The target is an acyltransferase from Alphaproteobacteria.

Target sequence: MDAMTSSLATASEDQHIVDVLIEERAHKLRASALWPLYKSVLYPLLLYKPAVKMADAIADKPAREVFNHISELLALDVKTSGLEHIPETGRVLIASTHPTGIPDGVAMFDAIKHHRPDMTFFANRDALRAAPGLDDMIIPVEWVQTKRTATRSRETLEGAIKAFNAEKCVVLFPSGRLAAMGEDKQLIEQEWLASVAIFARKYDCPVVPAHIDMRNSSLYYWFWKLNTELRDITLFHELLNKKNKTYGVSFGPKIDPKDLKGDAKRVADALRDHAVALGNEPRPWAPLA

Starting binder: MFDDDSDVLREWLDFFNDDDDLKSMFESFLSENGVDYVDDDIIFAFLFGFSLDDDDDDYTFFF

In silico complex, binder last:
């Protein structure tokens, strides 16, 4: 056995990184005696082989080439509005709704890559496990408490400081979660974390609110109803099934950090509602204080 | 020039102390979670809304 597959593509000597990432999201499912049966049915259904092919192709690429590769693979039709609201230079925090997961980052890249080539994303540290070259364009966040360490948390804080001090265009999906399907078949953007307001105020950084208009497959929302682990193992399926699909990406006028004063959590709540409104009835920003 | 690694914690603590809203929020967070000593993970947990005692997190995809 060649244990020297790319260090980036393997978490164990016999497992591909795609398998590792899926199984880490399926703790209860993989503990079942039926797990081999579940895999034999689910992996073909969830585009496992295309996911492995993509992961192998990007494992050793620099960050920009990773994004370009996936952008070309998906060939999204991105309908962008309000791009002029993003300053051409200087630090800016783009705070966006988050309907579909990994493809939201690809759509954002496609929307702004010529306008702000210096973009950097807050993103799950798992992206670096799949493609370490992404380090140049990602501020890694460890979302899983049991995997969180002081070193990884410092990595995030240092990455943020470095990006804002370098006057970069920083992209944040402040909910850290994907929009849920409501009973009226409308997506519900999850609660936004106070970090969006805190970073803007700390670095005197304008915020550009953004709305991404897209949704995941019916399978994704059906799995969500059945079992959240089933939902989570669709991560690559919900990326790869976006090939040739249309994304709407809308940007609102930038918000001066002076207009973000007040209780940071309440500011974040207001920013969330404001970004959602971009997709429905856009309105001017109304400061809390 | 960026600060070295040892200055990250101080920079955030100074920032929280200079902002009355954030100072209050951070102190409440420390009290609710029984925190005696602050390190970089405590700052991170505050910013990203994680409970220090709950290891059953519902986390997102890559972004």
């Amino acid at each position: 056995m060649d244990a020297m597959t790319s260090s980036l593509a393997t978490a164990s000597e016999d497992q591909h990184i795609v398998d590792v990432l899926i199984e880490e999201r399926a703790h209860k499912l993989r503990a079942s005696a039926l797990w081999p049966l579940y895999k034999s049915v689910l992996y073909p259904l969830l585009l496992y082989k295309p996911a492995v092919k993509m992961a192998d192709a990007i494992a050793d690429k620099p960050a920009r080439e990773v994004f370009n590769h996936i952008s070309e693979l998906l060939a999204l039709d991105v309908k962008t509005s309000g791009l002029e609201h993003i300053p051409e230079t200087g630090r800016v925090l783009i705070a966006s709704t988050h309907p579909t997961g990994i493809p939201d980052g690809v759509a954002m890249f496609d929307a702004i890559k010529h306008h702000r080539p210096d973009m950097t994303f807050f993103a799950n540290r798992d992206a670096l496990r799949a493609a370490p070259g992404l380090d140049d364009m990602i501020i890694p966040v460890e979302w899983v408490q049991t995997k969180r360490t002081a070193t990884r948390s410092r990595e995030t804080l240092e990455g943020a400081i470095k990006a804002f001090n370098a006057e970069k265009c920083v992209v944040l999906f402040p909910s850290g979660r994907l929009a849920a399907m409501g009973e009226d078949k409308q997506l519900i953007e999850q609660e936004w974390l106070a970090s969006v307001a805190i970073f803007a105020r700390k670095y005197d950084c304008p915020v550009v609110p953004a709305h991404i208009d897209m949704r995941n497959s019916s399978l994704y929302y059906w799995f969500w109803k059945l079992n959240t682990e089933l939902r989570d193992i669709t991560l690559f399926h919900e990326l790869l099934n976006k090939k040739n699909k249309t994304y709407g990406v809308s940007f609102g006028p930038k918000i001066d950090p002076k207009d973000l004063k007040g209780d940071a959590k309440r500011v974040a709540d207001a920013l969330r509602d404001h970004a959602v409104a971009l997709g429905n009835e856009p309105r001017p920003w109304a400061p809390l204080a | 020039m960026f600060d070295d690694d040892s200055d990250v914690l101080r920079e955030w603590l100074d920032f929280f102390n200079d902002d009355d809203d954030l100072k209050s929020m951070f102190e409440s967070f420390l009290s609710e979670n029984g925190v005696d000593y602050v390190d970089d993970d405590i700052i991170f947990a505050f910013l990203f809304g994680f409970s220090l005692d709950d290891d059953d997190d519902d986390y997102t995809f890559f972004f």

All structures and binding outcomes here come from computation, and none has been measured.

## Design 1: L47F+F62N

The starting binder is the first baseline. Its Leu47 rests against target Ile198 and Phe199, and its Phe62 against target Leu21, Ile102, Asp126 and Ala127.

With both replaced, the design is a poorer predicted binder. Phe47 trades target Phe199 for Leu157 and gains a backbone hydrogen bond with Ser195. Asn62 leaves the old site and hydrogen-bonds to target Asn124 and Gly176. Altered packing at either position could be responsible.

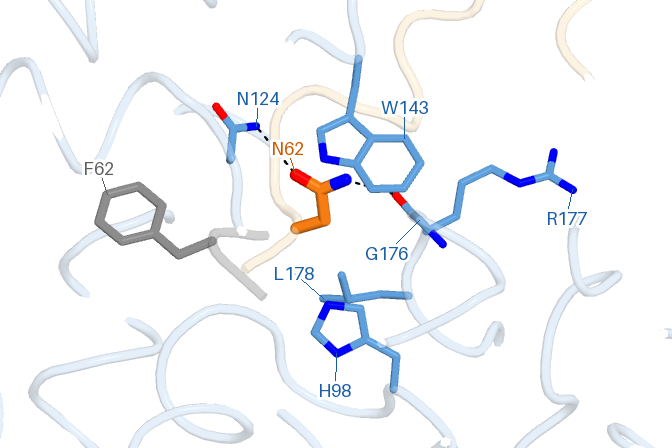
F62N near target Asn124, Trp143 and Gly176, with the old binder laid onto the new pose; the old side chain is gray, the new one orange and target residues blue. The close-ups each come from a single predicted structure, whose polar contacts are dashed; some don't hold up in repeat predictions, and the text doesn't count them.

## Design 2: V8L+D55G

Binder Val8 touches target Leu157, Glu158 and Ile161, while the backbone of binder Asp55 hydrogen-bonds to target Gln145.

The prediction is essentially unchanged, and the baseline stays. Leu8 lies against target Arg154 and Leu157, and Gly55 has no lasting contact. The Gln145 bond appears dispensable.

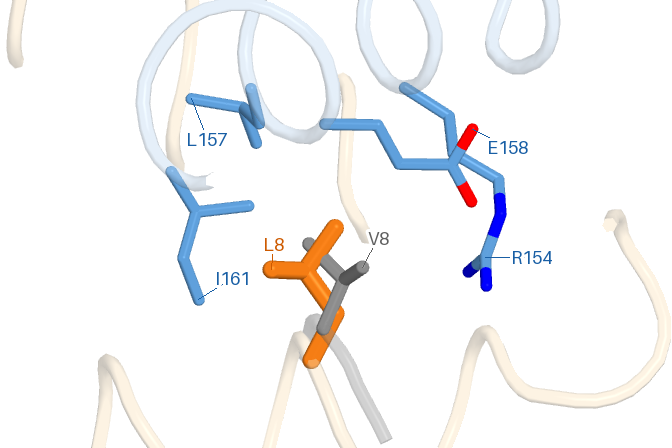
V8L beside target Arg154, Leu157, Glu158 and Ile161.

## Design 3: F2M+F61M

Binder Phe2 has no stable contact. Binder Phe61 sits among target Gly101, Leu178, Tyr220, Asp232 and Leu235, and its backbone bonds to Asn124.

This design comes out level in the prediction and is not adopted. Met2 stays free, and Met61 touches only target Gly176. The contacts do not explain why so much lost packing costs so little.

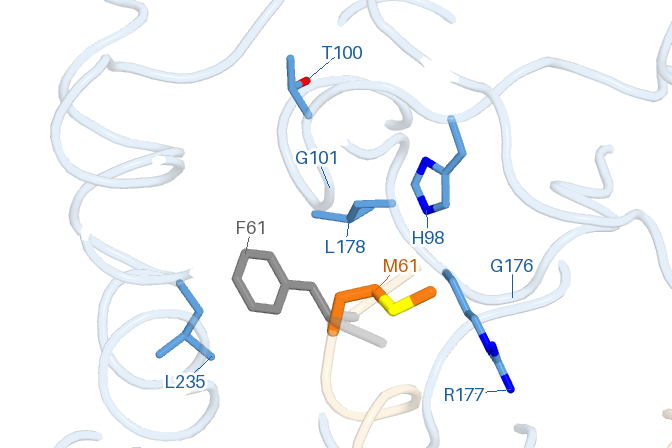
F61M with target Gly101, Gly176, Leu178 and Leu235.

## Design 4: F2Q+E11N+L22K

Alongside the uninvolved Phe2, the binder changes at Glu11, which grazes target Ile161 and Lys202, and at Leu22, which covers target Ile198.

The result is predicted to bind far more weakly. Gln2 remains free, Asn11 hydrogen-bonds to target Lys202, and Lys22 makes no steady contact. Losing leucine's nonpolar cover may be the cost. The binder also becomes less negative near target Arg201 and Lys202, which could contribute.

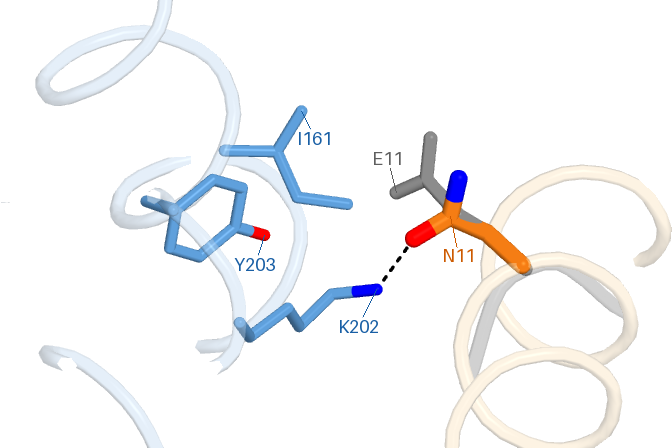
E11N near target Ile161, Lys202 and Tyr203.

## Design 5: D5K+F15Y+F16T

Binder Asp5 contacts target Arg154, close to the like-charged Glu158. Binder Phe15 lies along target Arg201 and Lys202, and binder Phe16 brushes target Ile198.

The design falls behind in the prediction. Lys5 and Thr16 keep no regular contact, while Tyr15 bonds to the backbone of target Lys202 but leaves Arg201. The added hydrogen bond apparently cannot offset the lost packing.

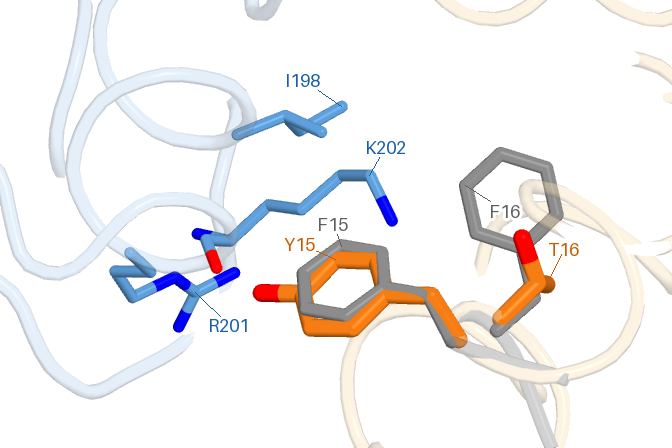
F15Y and F16T beside target Ile198, Arg201 and Lys202.

## Design 6: D5Y+D41P+D53V

Here the binder changes at Asp5, next to target Arg154, and Asp53, at the fringe of target Gln145. It also changes at Asp41, which forms a salt bridge with target Arg148 and a hydrogen bond with Ser153.

This is a much poorer predicted binder, with no pose reliable enough to read contacts from. Pro41 is a plausible cause, since proline removes the charge and can distort the binder's third helix, but the replacements are not separated.

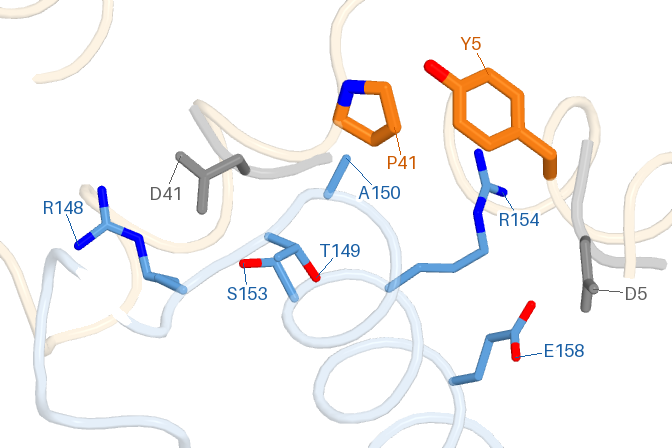
D41P and D5Y near target Arg148, Ser153 and Arg154, with the variant laid onto the earlier design's pose.

## Design 7: E11K+D41N

Binder Glu11 lies at the edge of target Ile161 and Lys202, and binder Asp41 pairs with target Arg148 and Ser153.

The design is predicted to bind more weakly. Asn41 keeps the hydrogen bond to target Ser153 but loses the salt bridge, and Lys11 brings a positive charge near target Lys202. Both replacements remove an acid facing a basic residue, so poorer charge matching is the likely reason.

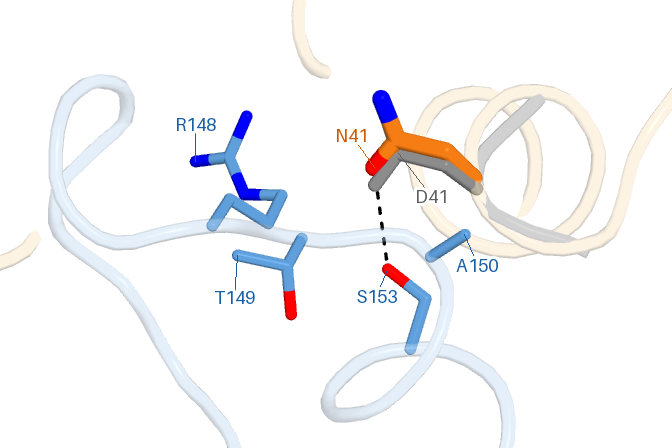
D41N with target Arg148 and Ser153.

## Design 8: L47I+F50G

Binder Leu47 contacts target Ile198 and Phe199, and the binder's loop residue Phe50 leans on target Trp143.

This pair comes out ahead in the prediction and becomes the baseline. Ile47 keeps both nonpolar partners and adds packing and a backbone hydrogen bond with target Ser195. Gly50 loses its hold on the target. Elsewhere, binder Glu11 settles against target Ile161 and Lys202, and binder Asp21 bonds to target Gly262. Isoleucine may fit better, or glycine may let the loop relax. Phe47 also made the Ser195 bond, so that bond alone is an unlikely explanation.

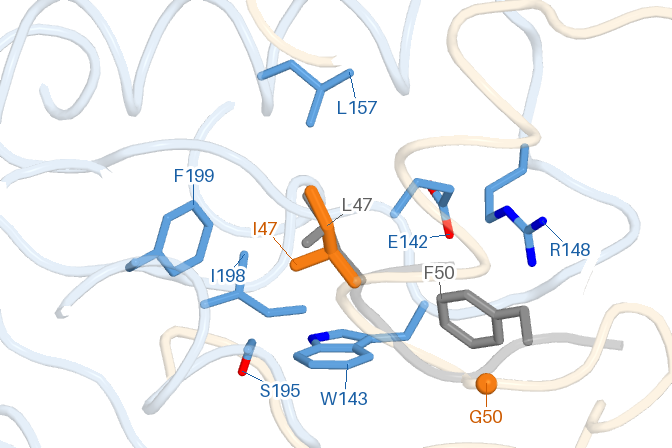
L47I and F50G with target Trp143, Ser195, Ile198 and Phe199.

## Design 9: F48Y+F62L

In the new baseline, binder Phe48 nestles among target Phe122, Trp143, Thr156, Ser195 and Phe199. Binder Phe62 touches target Ile102, Ala127 and Leu134.

Together the replacements give a poorer predicted binder. Tyr48 loses target Phe122 and Thr156, while Leu62 stays by target Ile102 and keeps a backbone bond with Asn124. The largely nonpolar pocket around binder position 48 may have no place for a hydroxyl, although Leu62 could share responsibility.

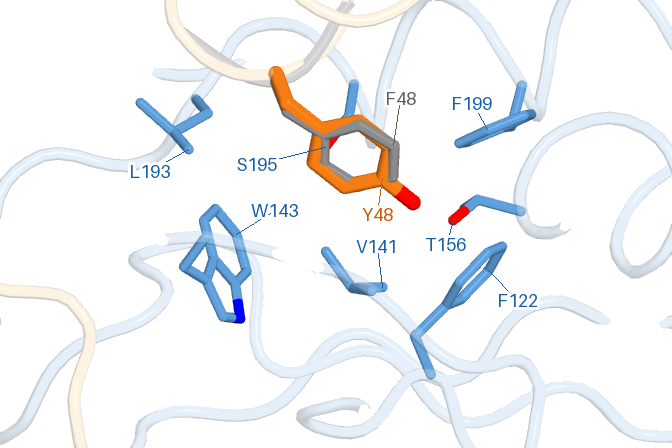
F48Y among target Phe122, Trp143, Thr156 and Phe199.

## Design 10: F15P+I47M+D55T

Binder Phe15 rests on target Arg201 and Lys202, and binder Ile47 on target Ser195, Ile198 and Phe199. Binder Asp55 now has no stable partner.

The design comes out far behind in the prediction. Pro15 retains only target Lys202, Met47 keeps most of isoleucine's contacts, and Thr55 stays free. Binder Glu11 also loses its salt bridge with target Lys202, consistent with proline disturbing the first helix.

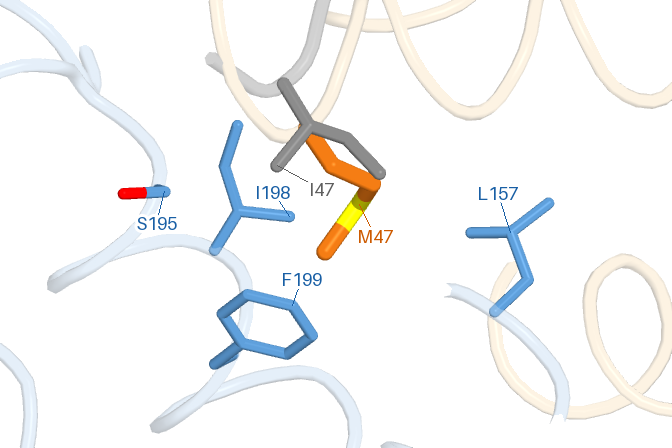
I47M beside target Ser195, Ile198 and Phe199.

## Design 11: D5Y+D57Y

Binder Asp5 now only skims target Arg154, and the backbone of binder Asp57 bonds to target Arg231.

Predicted binding is about the same, so the baseline stands. Tyr5 has no settled contact, and Tyr57 moves onto target Trp143 and Val144, perhaps exchanging one modest interaction for another. Tolerance of Tyr5 here suggests that the other replacements drove the outcome of design 6.

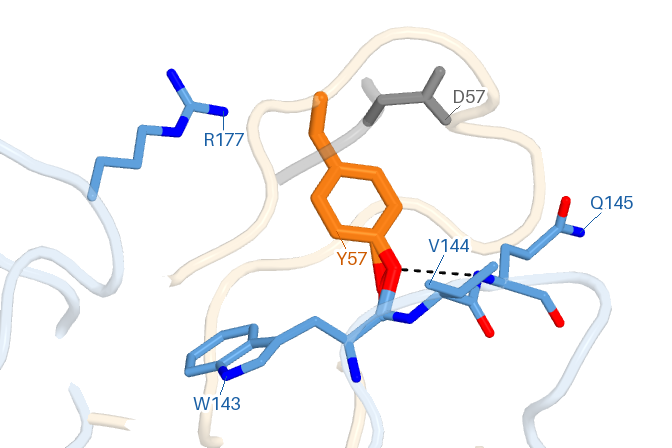
D57Y near target Trp143 and Val144, with the old binder laid onto the new pose.

## Design 12: D53R+D54E+F61M

Binder Asp53 and Asp54 lie just within reach of target Gln145, with Asp54 also near target Arg177. Binder Phe61 now contacts target Leu21, Ile102, Asp126, Ala130, Leu235 and Phe236.

The design is neither a better nor a poorer predicted binder and is set aside. Arg53 and Glu54 remain peripheral, while Met61 finds target Gly101, Leu178 and Leu235. As in design 3, an aromatic ring seems unnecessary at binder position 61.

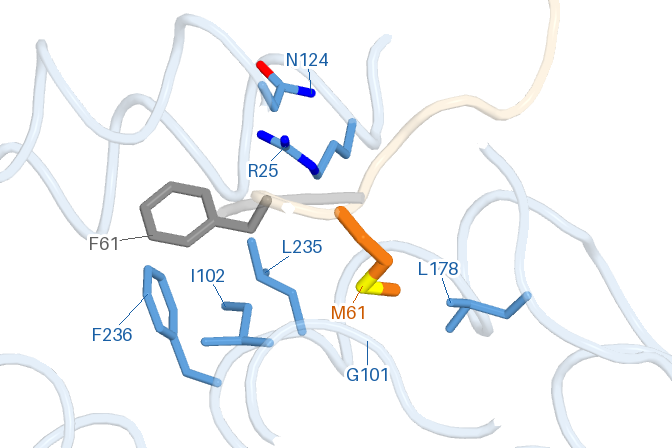
F61M among target Gly101, Ile102, Leu178 and Leu235.

## Design 13: W12F+M25E+F62S

Binder Trp12 lies on target Leu157, Ile198, Phe199 and Lys202. Binder Met25 touches target Ala264, and binder Phe62 contacts target Ile102, Ala127 and Leu134.

The design is predicted to bind more tightly and takes over as the baseline. Phe12 exchanges target Ile198 for Ile161. Glu25 bonds to the backbone of target Ala264, despite the like charge of nearby Asp263. Ser62 bonds to target Gly176, and binder Tyr59 gains target Gly176 and Arg177. A snugger ring or the new polar contacts may help, but none is tested alone, and Asn62 also reached Gly176 in a design that came out behind.

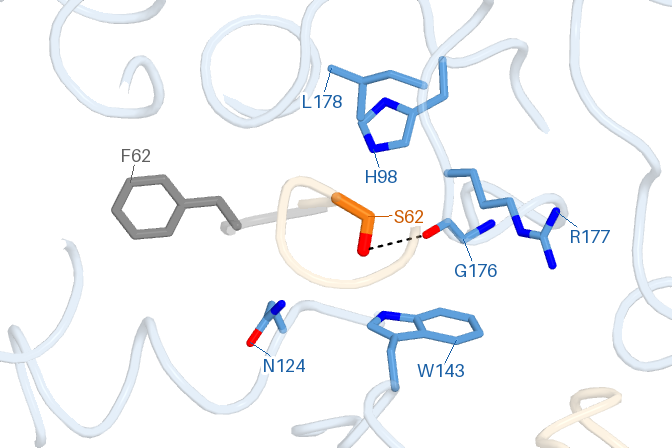
F62S near target Asn124, Gly176 and Arg177, with the old binder laid onto the new pose.

## Design 14: F44M+I47S+L52I

Binder Phe44 packs against target Val141, Arg148, Ser153 and Thr156, and binder Ile47 against target Ser195, Ile198 and Phe199. Binder Leu52 only grazes target Gln145 and Arg148.

A far poorer predicted binder results. Met44 trades target Val141 for Leu157, and Ile52 stays marginal. Ser47 keeps the backbone bond with target Ser195 but loses its packing. Uncovering target Ile198 and Phe199 is probably costly, and losing the Phe44 ring may add to it.

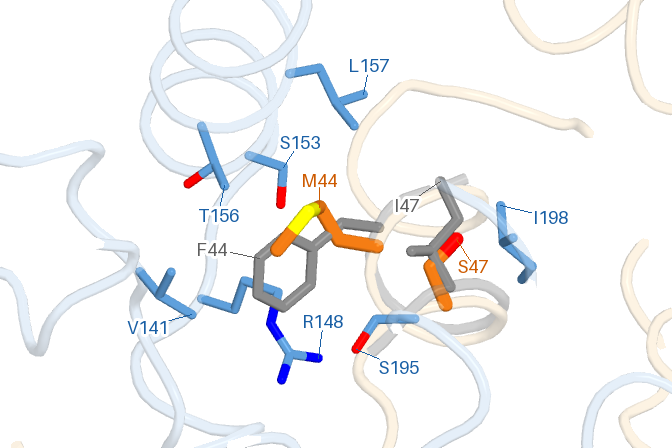
F44M and I47S with target Val141, Thr156, Ser195 and Ile198.

## What the predictions favor

The best overall is design 13, carrying W12F+M25E+L47I+F50G+F62S. It has a confidently modelled interface and is predicted to bind far more tightly than the starting binder.

Final binder: MFDDDSDVLREFLDFFNDDDDLKSEFESFLSENGVDYVDDDIIFAFIFGGSLDDDDDDYTFSF

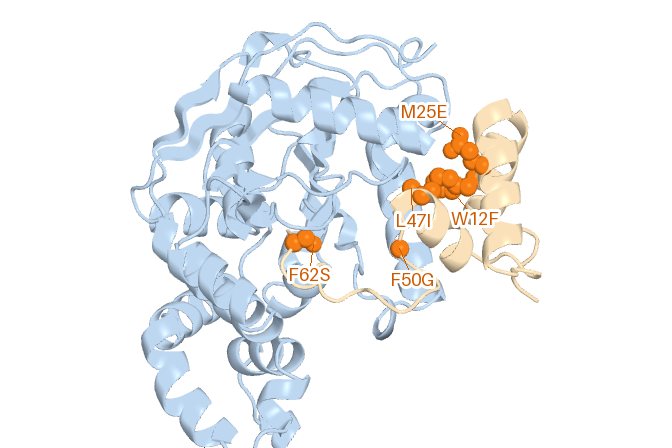
The final complex, with the target pale blue, the binder pale orange and side chains that differ from the start as orange spheres.

The predictions favor nonpolar side chains over the target surface formed by Leu157, Ile161, Ile198 and Phe199, supplied by binder Val8, Phe12, Leu22 and Ile47. Binder Phe44 and Phe48 extend this cover toward target Val141, Phe122 and Trp143, and binder Phe15 lies along target Arg201 and Lys202. Binder Phe63 sits among target Phe67, Ile102, Phe121 and Phe173, though no replacement tests it.

Around this core, the models favor acids facing the target's basic residues: binder Glu11 with Lys202 and binder Asp41 with Arg148. Untested salt bridges join binder Asp19 to target Arg201, Asp40 to Arg154, and Asp58 to Arg177 and Arg231. Binder loop positions 53 to 55, 57 and 61 appear permissive, and the best design does without rings at 50 and 62.

Since every design combines replacements, the cautions are inferences. The predictions argue against proline in the binder's contact helices, against removing its acids at 11 and 41, and against polar groups at 22, 47 and 48, where the target appears to want nonpolar packing.